Mutating a nanobody against an EnvC family protein

The target is a murein hydrolase activator of the EnvC family from Brevundimonas sp., possibly a single domain of it.

Target sequence: LTPPIDGAPSQRFGRGSTGWRWRADRAEARAPASGRVAFAGPLSGWGQVVILDLGPGWRAVVSGLDEAAVETGDRVADGQVLGRSGADGEIAFELRRDERPIDPAPWLR

Starting nanobody, numbered sequentially like the target: DVQLQASGGGSVQAGGSLRLSCVASQNIGIFTQVGWYRQVPGSQRERVALIVADVKFYAGSVEGRFTISRDNAKNSIYLQMNNLKPEDSAVYYCRAERSREYWGQGTQVTVSS

This is the structural model for those sequences.
């Protein structure tokens, strides 16, 4: 998997976090792997959210976007732009296995 | 034309548990989002838990204590609420959405200290 945001995250999995977070100022967030967009749209309190179907039991959740660049049903390539954060935004990434958030670090490059 | 019926509320002591149920009049498998919201009188309705594309989201205040689930065979959405606190007291509403949103009538949860 490829991190959706370049650089070091501001917060990693654990200690009350279900994923990794980056401070992002109008930054592009990219697909961590190829897959199908299972959901793209607003979830109030989480901003714009993109959920990728990466195969049976695997989901990637990218949240905190100001604007999504993909729609539900799209197929995306590894590294494809999913959307962009707003000014002084925060992008979150969760890796889900069987609906449970897991530490993405072993799967990130 | 879709009706949601919420139940399972009641009064409990702090630390107790309740399980809310919401039964839909149609197949809930067609909805892109299902979830639970709550409202205290005089406040805005707030999101508690959602299922979107088989991913569960929780408000920070309930994470680790509440579990949302659904059973498509029974057209039902559930909220298991553990370790309840007085601040969890509210009317809880279920919601389902596809092209438009549908709401249940609400069920009261009251947690005493």
């Amino acid at each position: 998997l490829t991190p959706p945001i370049d650089g070091a995250p501001s917060q990693r999995f654990g200690r009350g976090s279900t994923g990794w977070r980056w401070r992002a100022d109008r930054a592009e967030a990219r697909a961590p792997a190829s897959g199908r967009v299972a959901f793209a749209g607003p979830l109030s309190g989480w901003g714009q959210v993109v959920i990728l179907d990466l195969g049976p039991g695997w989901r990637a959740v990218v949240s905190g976007l100001d604007e999504a660049a993909v729609e539900t049903g799209d197929r995306v390539a590894d590294g494809q732009v999913l959307g962009r954060s707003g000014a002084d935004g925060e992008i979150a990434f969760e890796l889900r296995r069987d609906e449970r958030p897991i530490d993405p670090a072993p799967w990130l490059r | 034309d879709v009706q949601l019926q919420a139940s399972g509320g009641g009064s409990v002591q702090a630390g107790g548990s309740l399980r809310l149920s919401c039964v839909a009049s149609q197949n809930i498998g067609i909805f892109t989002q299902v979830g639970w919201y709550r409202q205290v009188p005089g406040s805005q309705r707030e999101r508690v838990a959602l299922i979107v594309a088989d991913v569960k989201f929780y408000a920070g205040s309930v994470e680790g204590r509440f579990t949302i689930s659904r059973d498509n065979a029974k057209n039902s959405i559930y909220l298991q609420m553990n370790n309840l606190k007085p601040e969890d007291s509210a009317v809880y509403y279920c919601r389902a959405e596809r092209s438009r949103e549908y709401w249940g009538q609400g069920t009261q949860v009251t947690v005493s200290s």

All structures and binding effects here are computed predictions, not laboratory measurements.

In the binder, CDR1 Gln33 grazes target Phe39 and Leu43, while CDR2 Asp54 forms a salt bridge with target Arg59. Is Gln33Arg/Asp54Gly predicted to be harmful or helpful? Result: harmful, apparently. No reliable pose emerges. Losing the salt bridge could matter, but so could placing a charge beside hydrophobic residues.

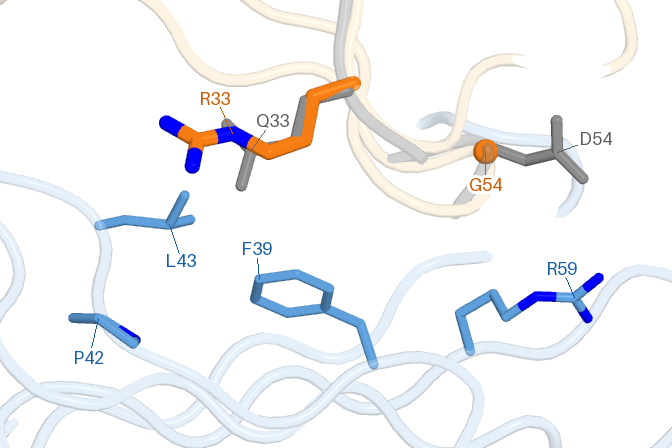
Gln33Arg/Asp54Gly near target Phe39, Leu43 and Arg59, with old side chains gray, new ones orange and target residues blue. These views use one predicted model apiece and draw its polar contacts as dashes; the text goes by what most predictions agree on, which may be fewer bonds.

Binder Val52, in CDR2, rests against target Phe39, Leu43 and Ile51. Does Val52Gly raise predicted binding? Result: it doesn't; it lowers it sharply, leaving the pose uncertain. Glycine probably uncovers this hydrophobic patch and loosens the loop.

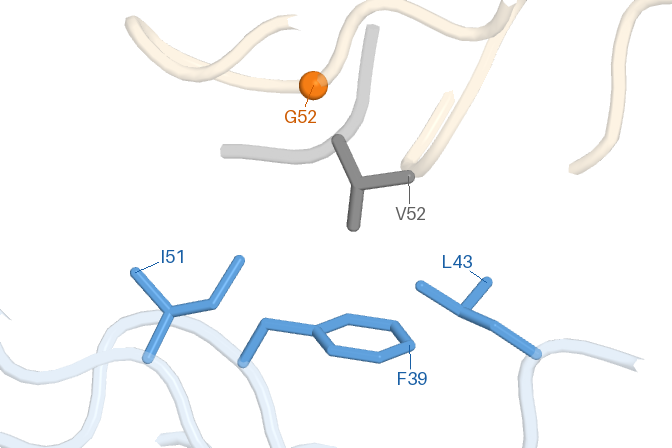
Val52Gly laid onto the earlier pose, with target Phe39, Leu43 and Ile51.

Binder Ile28 and Gly29, in CDR1, have no lasting contact with the target. After Ile28Leu/Gly29Leu, should we expect the binder to attach better? Result: no, about as before. Neither leucine engages the target, so the starting design remains the parent sequence.

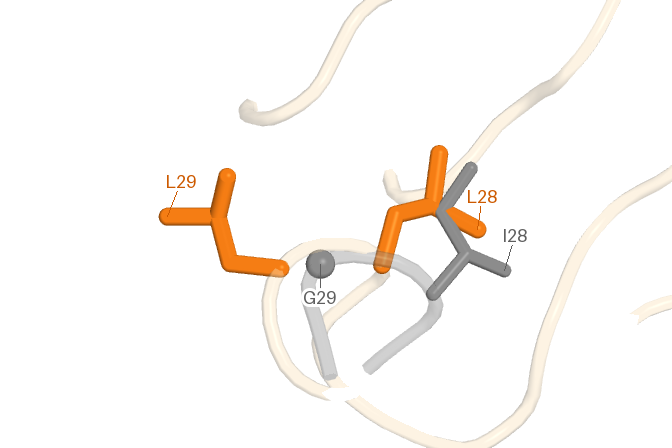
Ile28Leu/Gly29Leu, with no target residue close enough to draw.

In CDR2, binder Leu50 brushes target Leu43 and Trp46, and binder Ala53 sits against target Ala38 and Ile51. After Leu50Lys/Ala53His, does predicted binding go down? Result: yes, steeply, with no dependable pose. Either lysine's charge or histidine's bulk could disturb these nonpolar contacts.

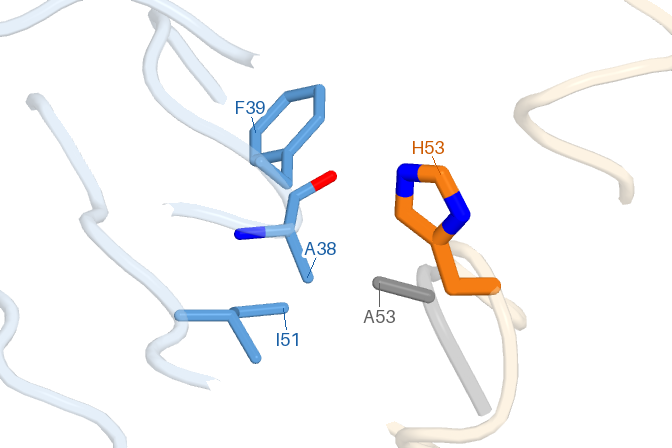
Ala53His with target Ala38, Phe39 and Ile51.

Binder Tyr58, in CDR2, only skims target Trp46. Does Tyr58Val impair predicted binding? Result: no, it is left about intact. Valine skims Trp46 too, though binder Arg47 stops packing against target Ser44. The ring seems to contribute little here, and the parent sequence stays.

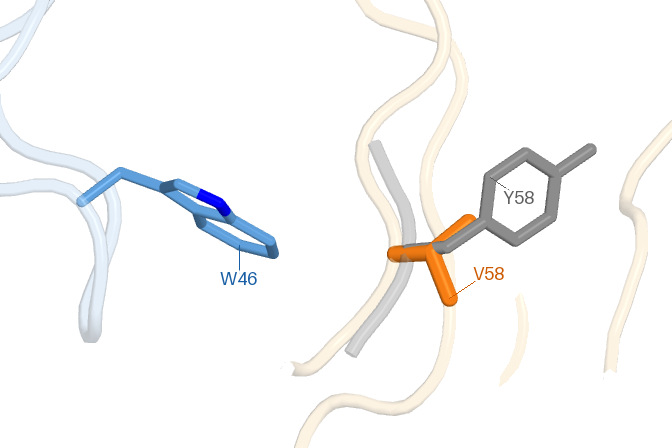
Tyr58Val with target Trp46.

In CDR2, binder Lys56 makes a backbone hydrogen bond to target Arg96 and a salt bridge with target Glu99. Binder Phe57 lies against target Leu43, Trp46, Ile51 and Val61. True or false: Lys56Asp/Phe57Leu would boost predicted affinity? Result: true, and this becomes the parent sequence. Asp56 pairs with Arg96, and Leu57 meets target Phe39 and Ile51. Binder Tyr58 gains a backbone hydrogen bond to Trp46, while binder Arg47 leaves target Ser44 and Trp46. The smaller leucine may let the loop settle differently, but the two mutations' effects cannot be separated.

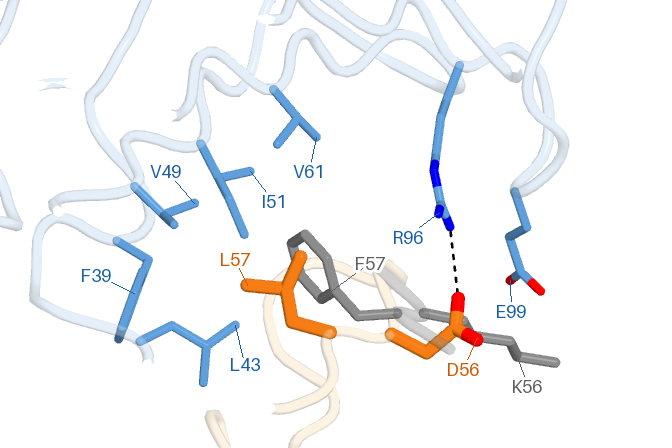
Lys56Asp/Phe57Leu with target Phe39, Leu43, Ile51, Arg96 and Glu99.

Binder Asp54 pairs with target Arg59 but also touches the like-charged target Glu99. Binder Val55 nestles among target Ile51, Arg59, Val61 and Arg96. Is Asp54Ser/Val55Ala harmful or helpful in the prediction? Result: very harmful, apparently, and the pose becomes unreliable. Any relief from charge repulsion is presumably outweighed by losing the salt bridge, valine's packing, or both.

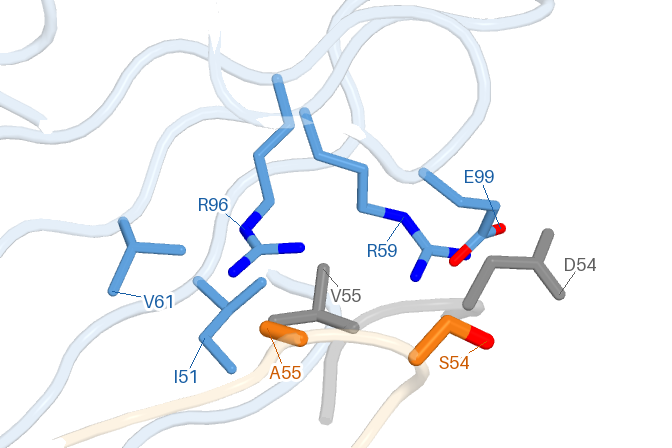
Asp54Ser/Val55Ala with target Ile51, Arg59, Val61, Arg96 and Glu99.

Binder Asp56 bridges to target Arg96, and binder Leu57 touches target Phe39 and Ile51. Does Asp56Phe/Leu57Ile raise computed binding? Result: it doesn't; it lowers it. The pose moves, with Phe56 hydrogen-bonding to Arg96 through its backbone and leaning on target Glu99, and Ile57 turning to target Trp46. An aromatic ring among charges may fit poorly, as may isoleucine's earlier branch.

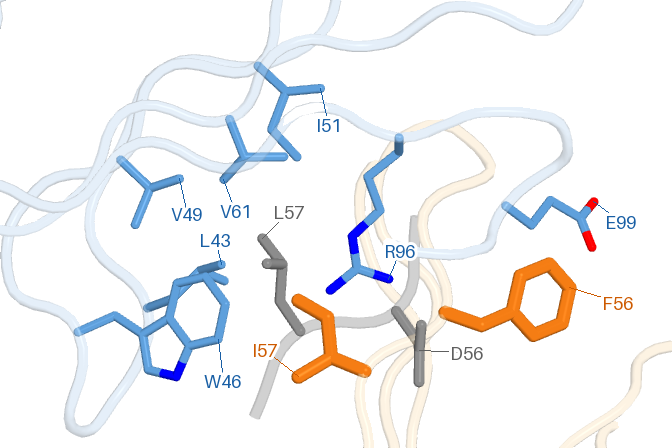
Asp56Phe/Leu57Ile with target Trp46, Ile51, Arg96 and Glu99.

Binder Ala53 now makes a backbone hydrogen bond to target Arg59. With Ala53Arg, is the binder expected to attach better? Result: no, far less well, and it cannot be placed with confidence. Arginine brings bulk and positive charge next to Arg59. Together with the earlier histidine variant, this suggests room for only a small residue.

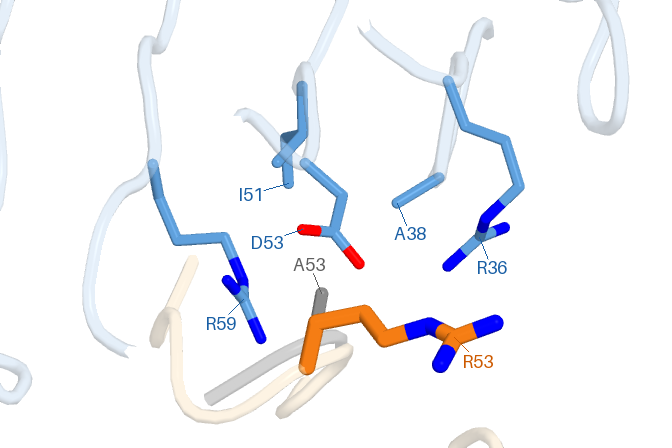
Ala53Arg laid onto the earlier pose, with target Arg36, Ala38, Ile51 and Arg59.

Binder Leu57 covers target Phe39 and Ile51. Does predicted binding fall after Leu57Arg? Result: yes, it falls. The binder shifts, Arg57 lies against target Trp46, and the backbone hydrogen bond between binder Gly60 and target Ser44 disappears. A long, charged side chain probably cannot occupy leucine's hydrophobic site.

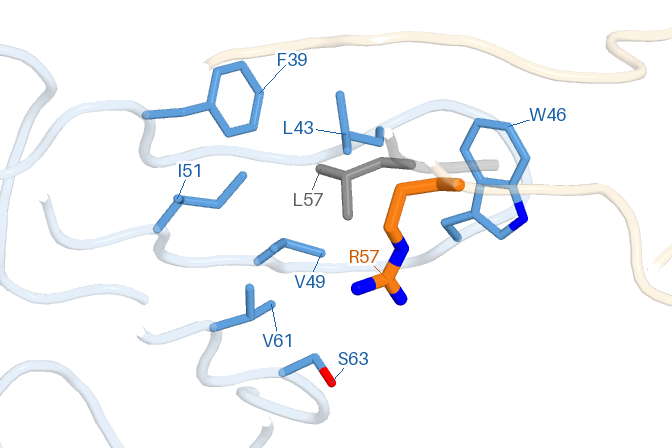
Leu57Arg with target Phe39, Leu43, Trp46 and Ile51.

Binder Tyr58 now holds target Trp46 through a backbone hydrogen bond. Does Tyr58Val impair modelled binding in this parent sequence? Result: no, it improves it and is carried forward. The bond survives, binder Leu50 gains contact with target Leu43, and binder Leu57 reaches target Val61. Valine favors an extended backbone, which may help now that this segment bonds to the target. A mutation that was neutral earlier can matter once its neighbors change.

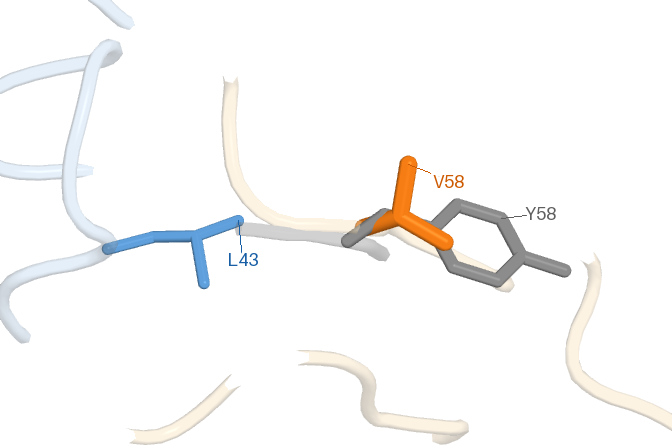
Tyr58Val with target Leu43.

Binder Leu57 now fits against target Leu43, Ile51 and Val61. True or false: Leu57Tyr would increase computed affinity? Result: false; it goes down. In a displaced pose, tyrosine touches target Leu43, Ser44 and Trp46 and hydrogen-bonds to the Ser44 backbone. Binder Arg70 pairs with target Glu99, but binder Arg47 and Leu50 leave target Phe39. The new polar contacts apparently do not repay the lost hydrophobic fit.

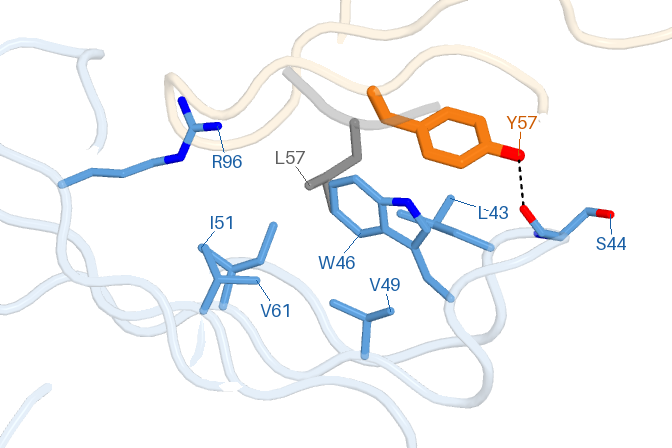
Leu57Tyr with target Leu43, Ser44, Trp46, Ile51 and Val61.

Binder Leu50 contacts target Phe39 and Leu43, while binder Asp56 holds target Arg96 by a salt bridge and a backbone hydrogen bond. Is Leu50Tyr/Asp56Glu predicted to harm or help? Result: it harms greatly. Tyr50 keeps leucine's partners, but Glu56 retains only the salt bridge, and binder Arg47 loses target Phe39, Pro42 and Leu43. Either larger side chain could be prying the surfaces apart.

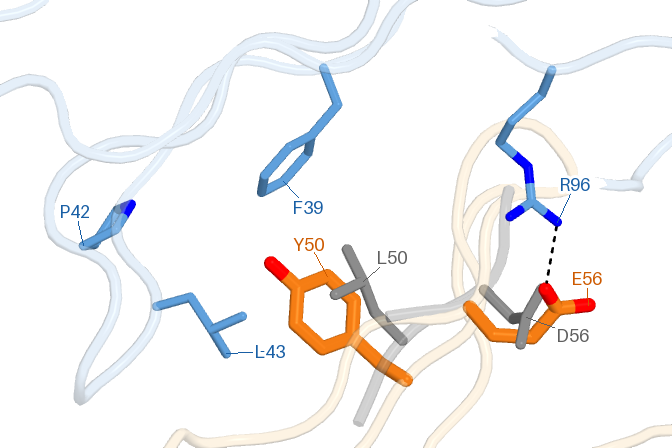
Leu50Tyr/Asp56Glu with target Phe39, Pro42, Leu43 and Arg96.

Binder Ile28 still makes no persistent target contact. Does Ile28Leu alone raise predicted binding? Result: it doesn't; binding is flat. Leucine also stays clear of the interface, and is not kept.

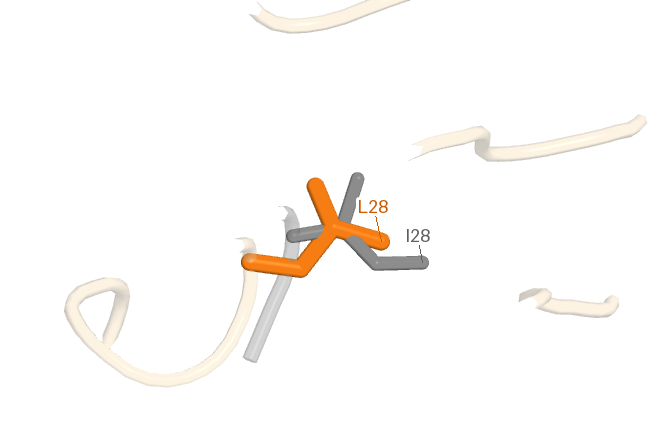
Ile28Leu, with no target residue within drawing range.

Binder Asp56 engages target Arg96 through both charge and backbone. Should we expect better attachment after Asp56Asn? Result: no, about as before, so Asp56 stays. Asparagine hardly reaches Arg96, and binder Leu57 loses target Val61. The contacts do not explain this tolerance, but the salt bridge appears dispensable when a similarly shaped residue takes over.

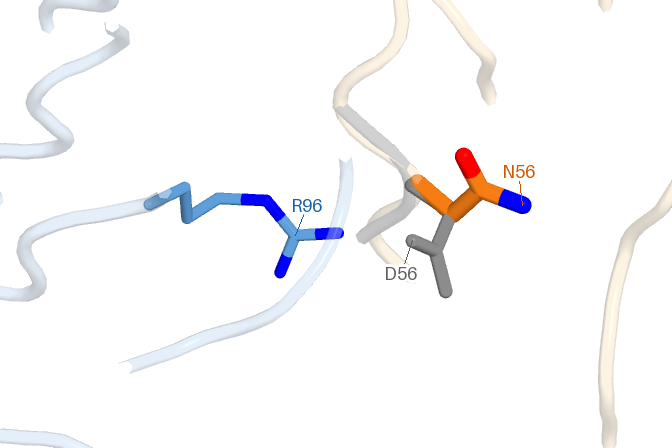
Asp56Asn with target Arg96.

Binder Ala59, at the end of CDR2, lightly touches target Leu43, Ser44 and Trp46. After Ala59Gln, does modelled binding drop? Result: no, it rises instead, giving a new parent sequence. Glutamine settles against Leu43 and Ser44. Binder Leu57 trades target Val61 for Trp46, while binder Glu63 leaves Trp46. Glutamine probably fills space that alanine left, with a polar tip suited to this loop edge.

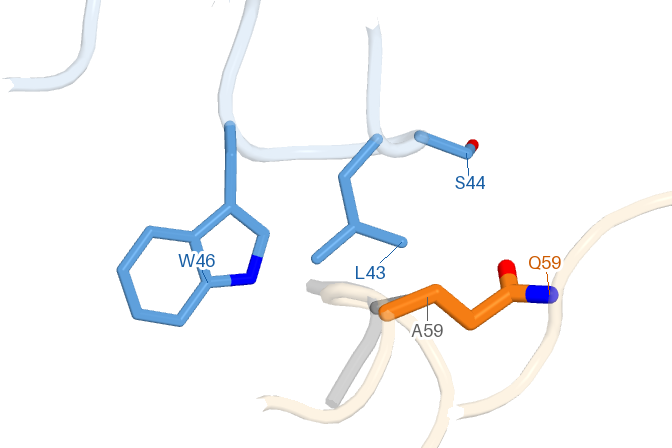
Ala59Gln with target Leu43, Ser44 and Trp46.

Binder Gln59 lies along target Leu43 and Ser44. Does Gln59Leu impair predicted binding? Result: yes, severely. Leucine keeps only Ser44, although binder Asp54 regains its salt bridge with target Arg59. The site seems to prefer glutamine's slender, polar shape to branched hydrophobic bulk.

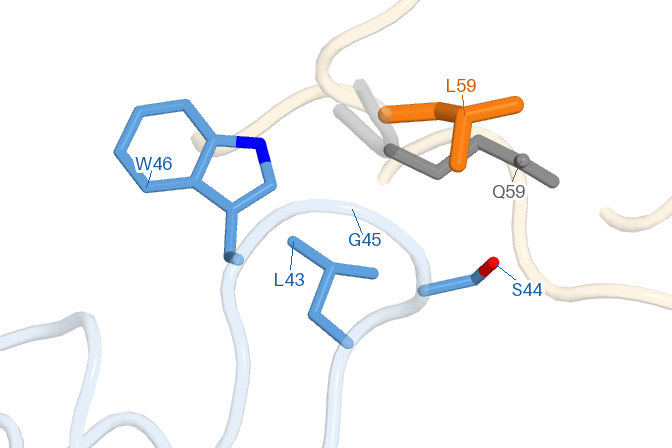
Gln59Leu with target Leu43, Ser44, Gly45 and Trp46.

Binder Asp56 still has its salt bridge and backbone bond to target Arg96. True or false: Asp56Gly would boost predicted affinity? Result: false; it plummets. The backbone bond remains, but the pose shifts and binder Arg47 loses target Phe39, Pro42 and Leu43. Since asparagine was tolerated, glycine's flexibility or missing side chain is a likelier cause than lost charge.

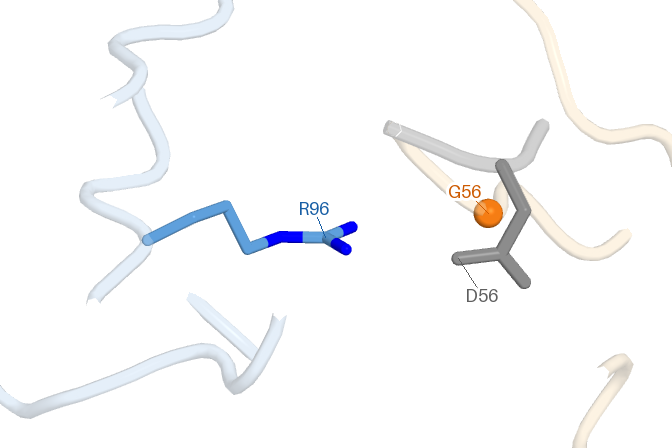
Asp56Gly with target Arg96.

The best design carries Lys56Asp/Phe57Leu/Tyr58Val/Ala59Gln and is predicted, with a confident interface, to bind far better than the starting nanobody.

Final sequence: DVQLQASGGGSVQAGGSLRLSCVASQNIGIFTQVGWYRQVPGSQRERVALIVADVDLVQGSVEGRFTISRDNAKNSIYLQMNNLKPEDSAVYYCRAERSREYWGQGTQVTVSS

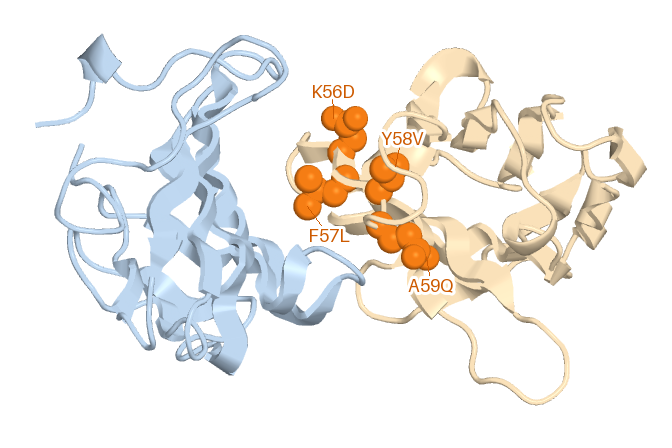
The final complex, with target pale blue, binder pale orange and mutated side chains as orange spheres.

What does this target want? The predictions favor an interface carried by CDR2, with aliphatic binder residues Leu50, Val52, Val55 and Leu57 covering the target's hydrophobic face around Phe39, Leu43, Trp46 and Ile51. Framework Arg47 adds packing and a hydrogen bond to the target Pro42 backbone. Binder positions 53, 56, 58 and 60 make backbone hydrogen bonds to target Arg59, Arg96, Trp46 and Ser44, respectively.

On the binder, the predictions favor a small residue at 53, a short polar one such as aspartate or asparagine at 56, valine at 58 and glutamine at 59. They argue against glycine at 52 or 56, arginine at 53 or 57, tyrosine at 57 and leucine at 59. Replacing Leu50, Asp54 or Val55 also looks risky, though these were changed only in paired mutations, while leucines at 28 and 29 offer no predicted gain.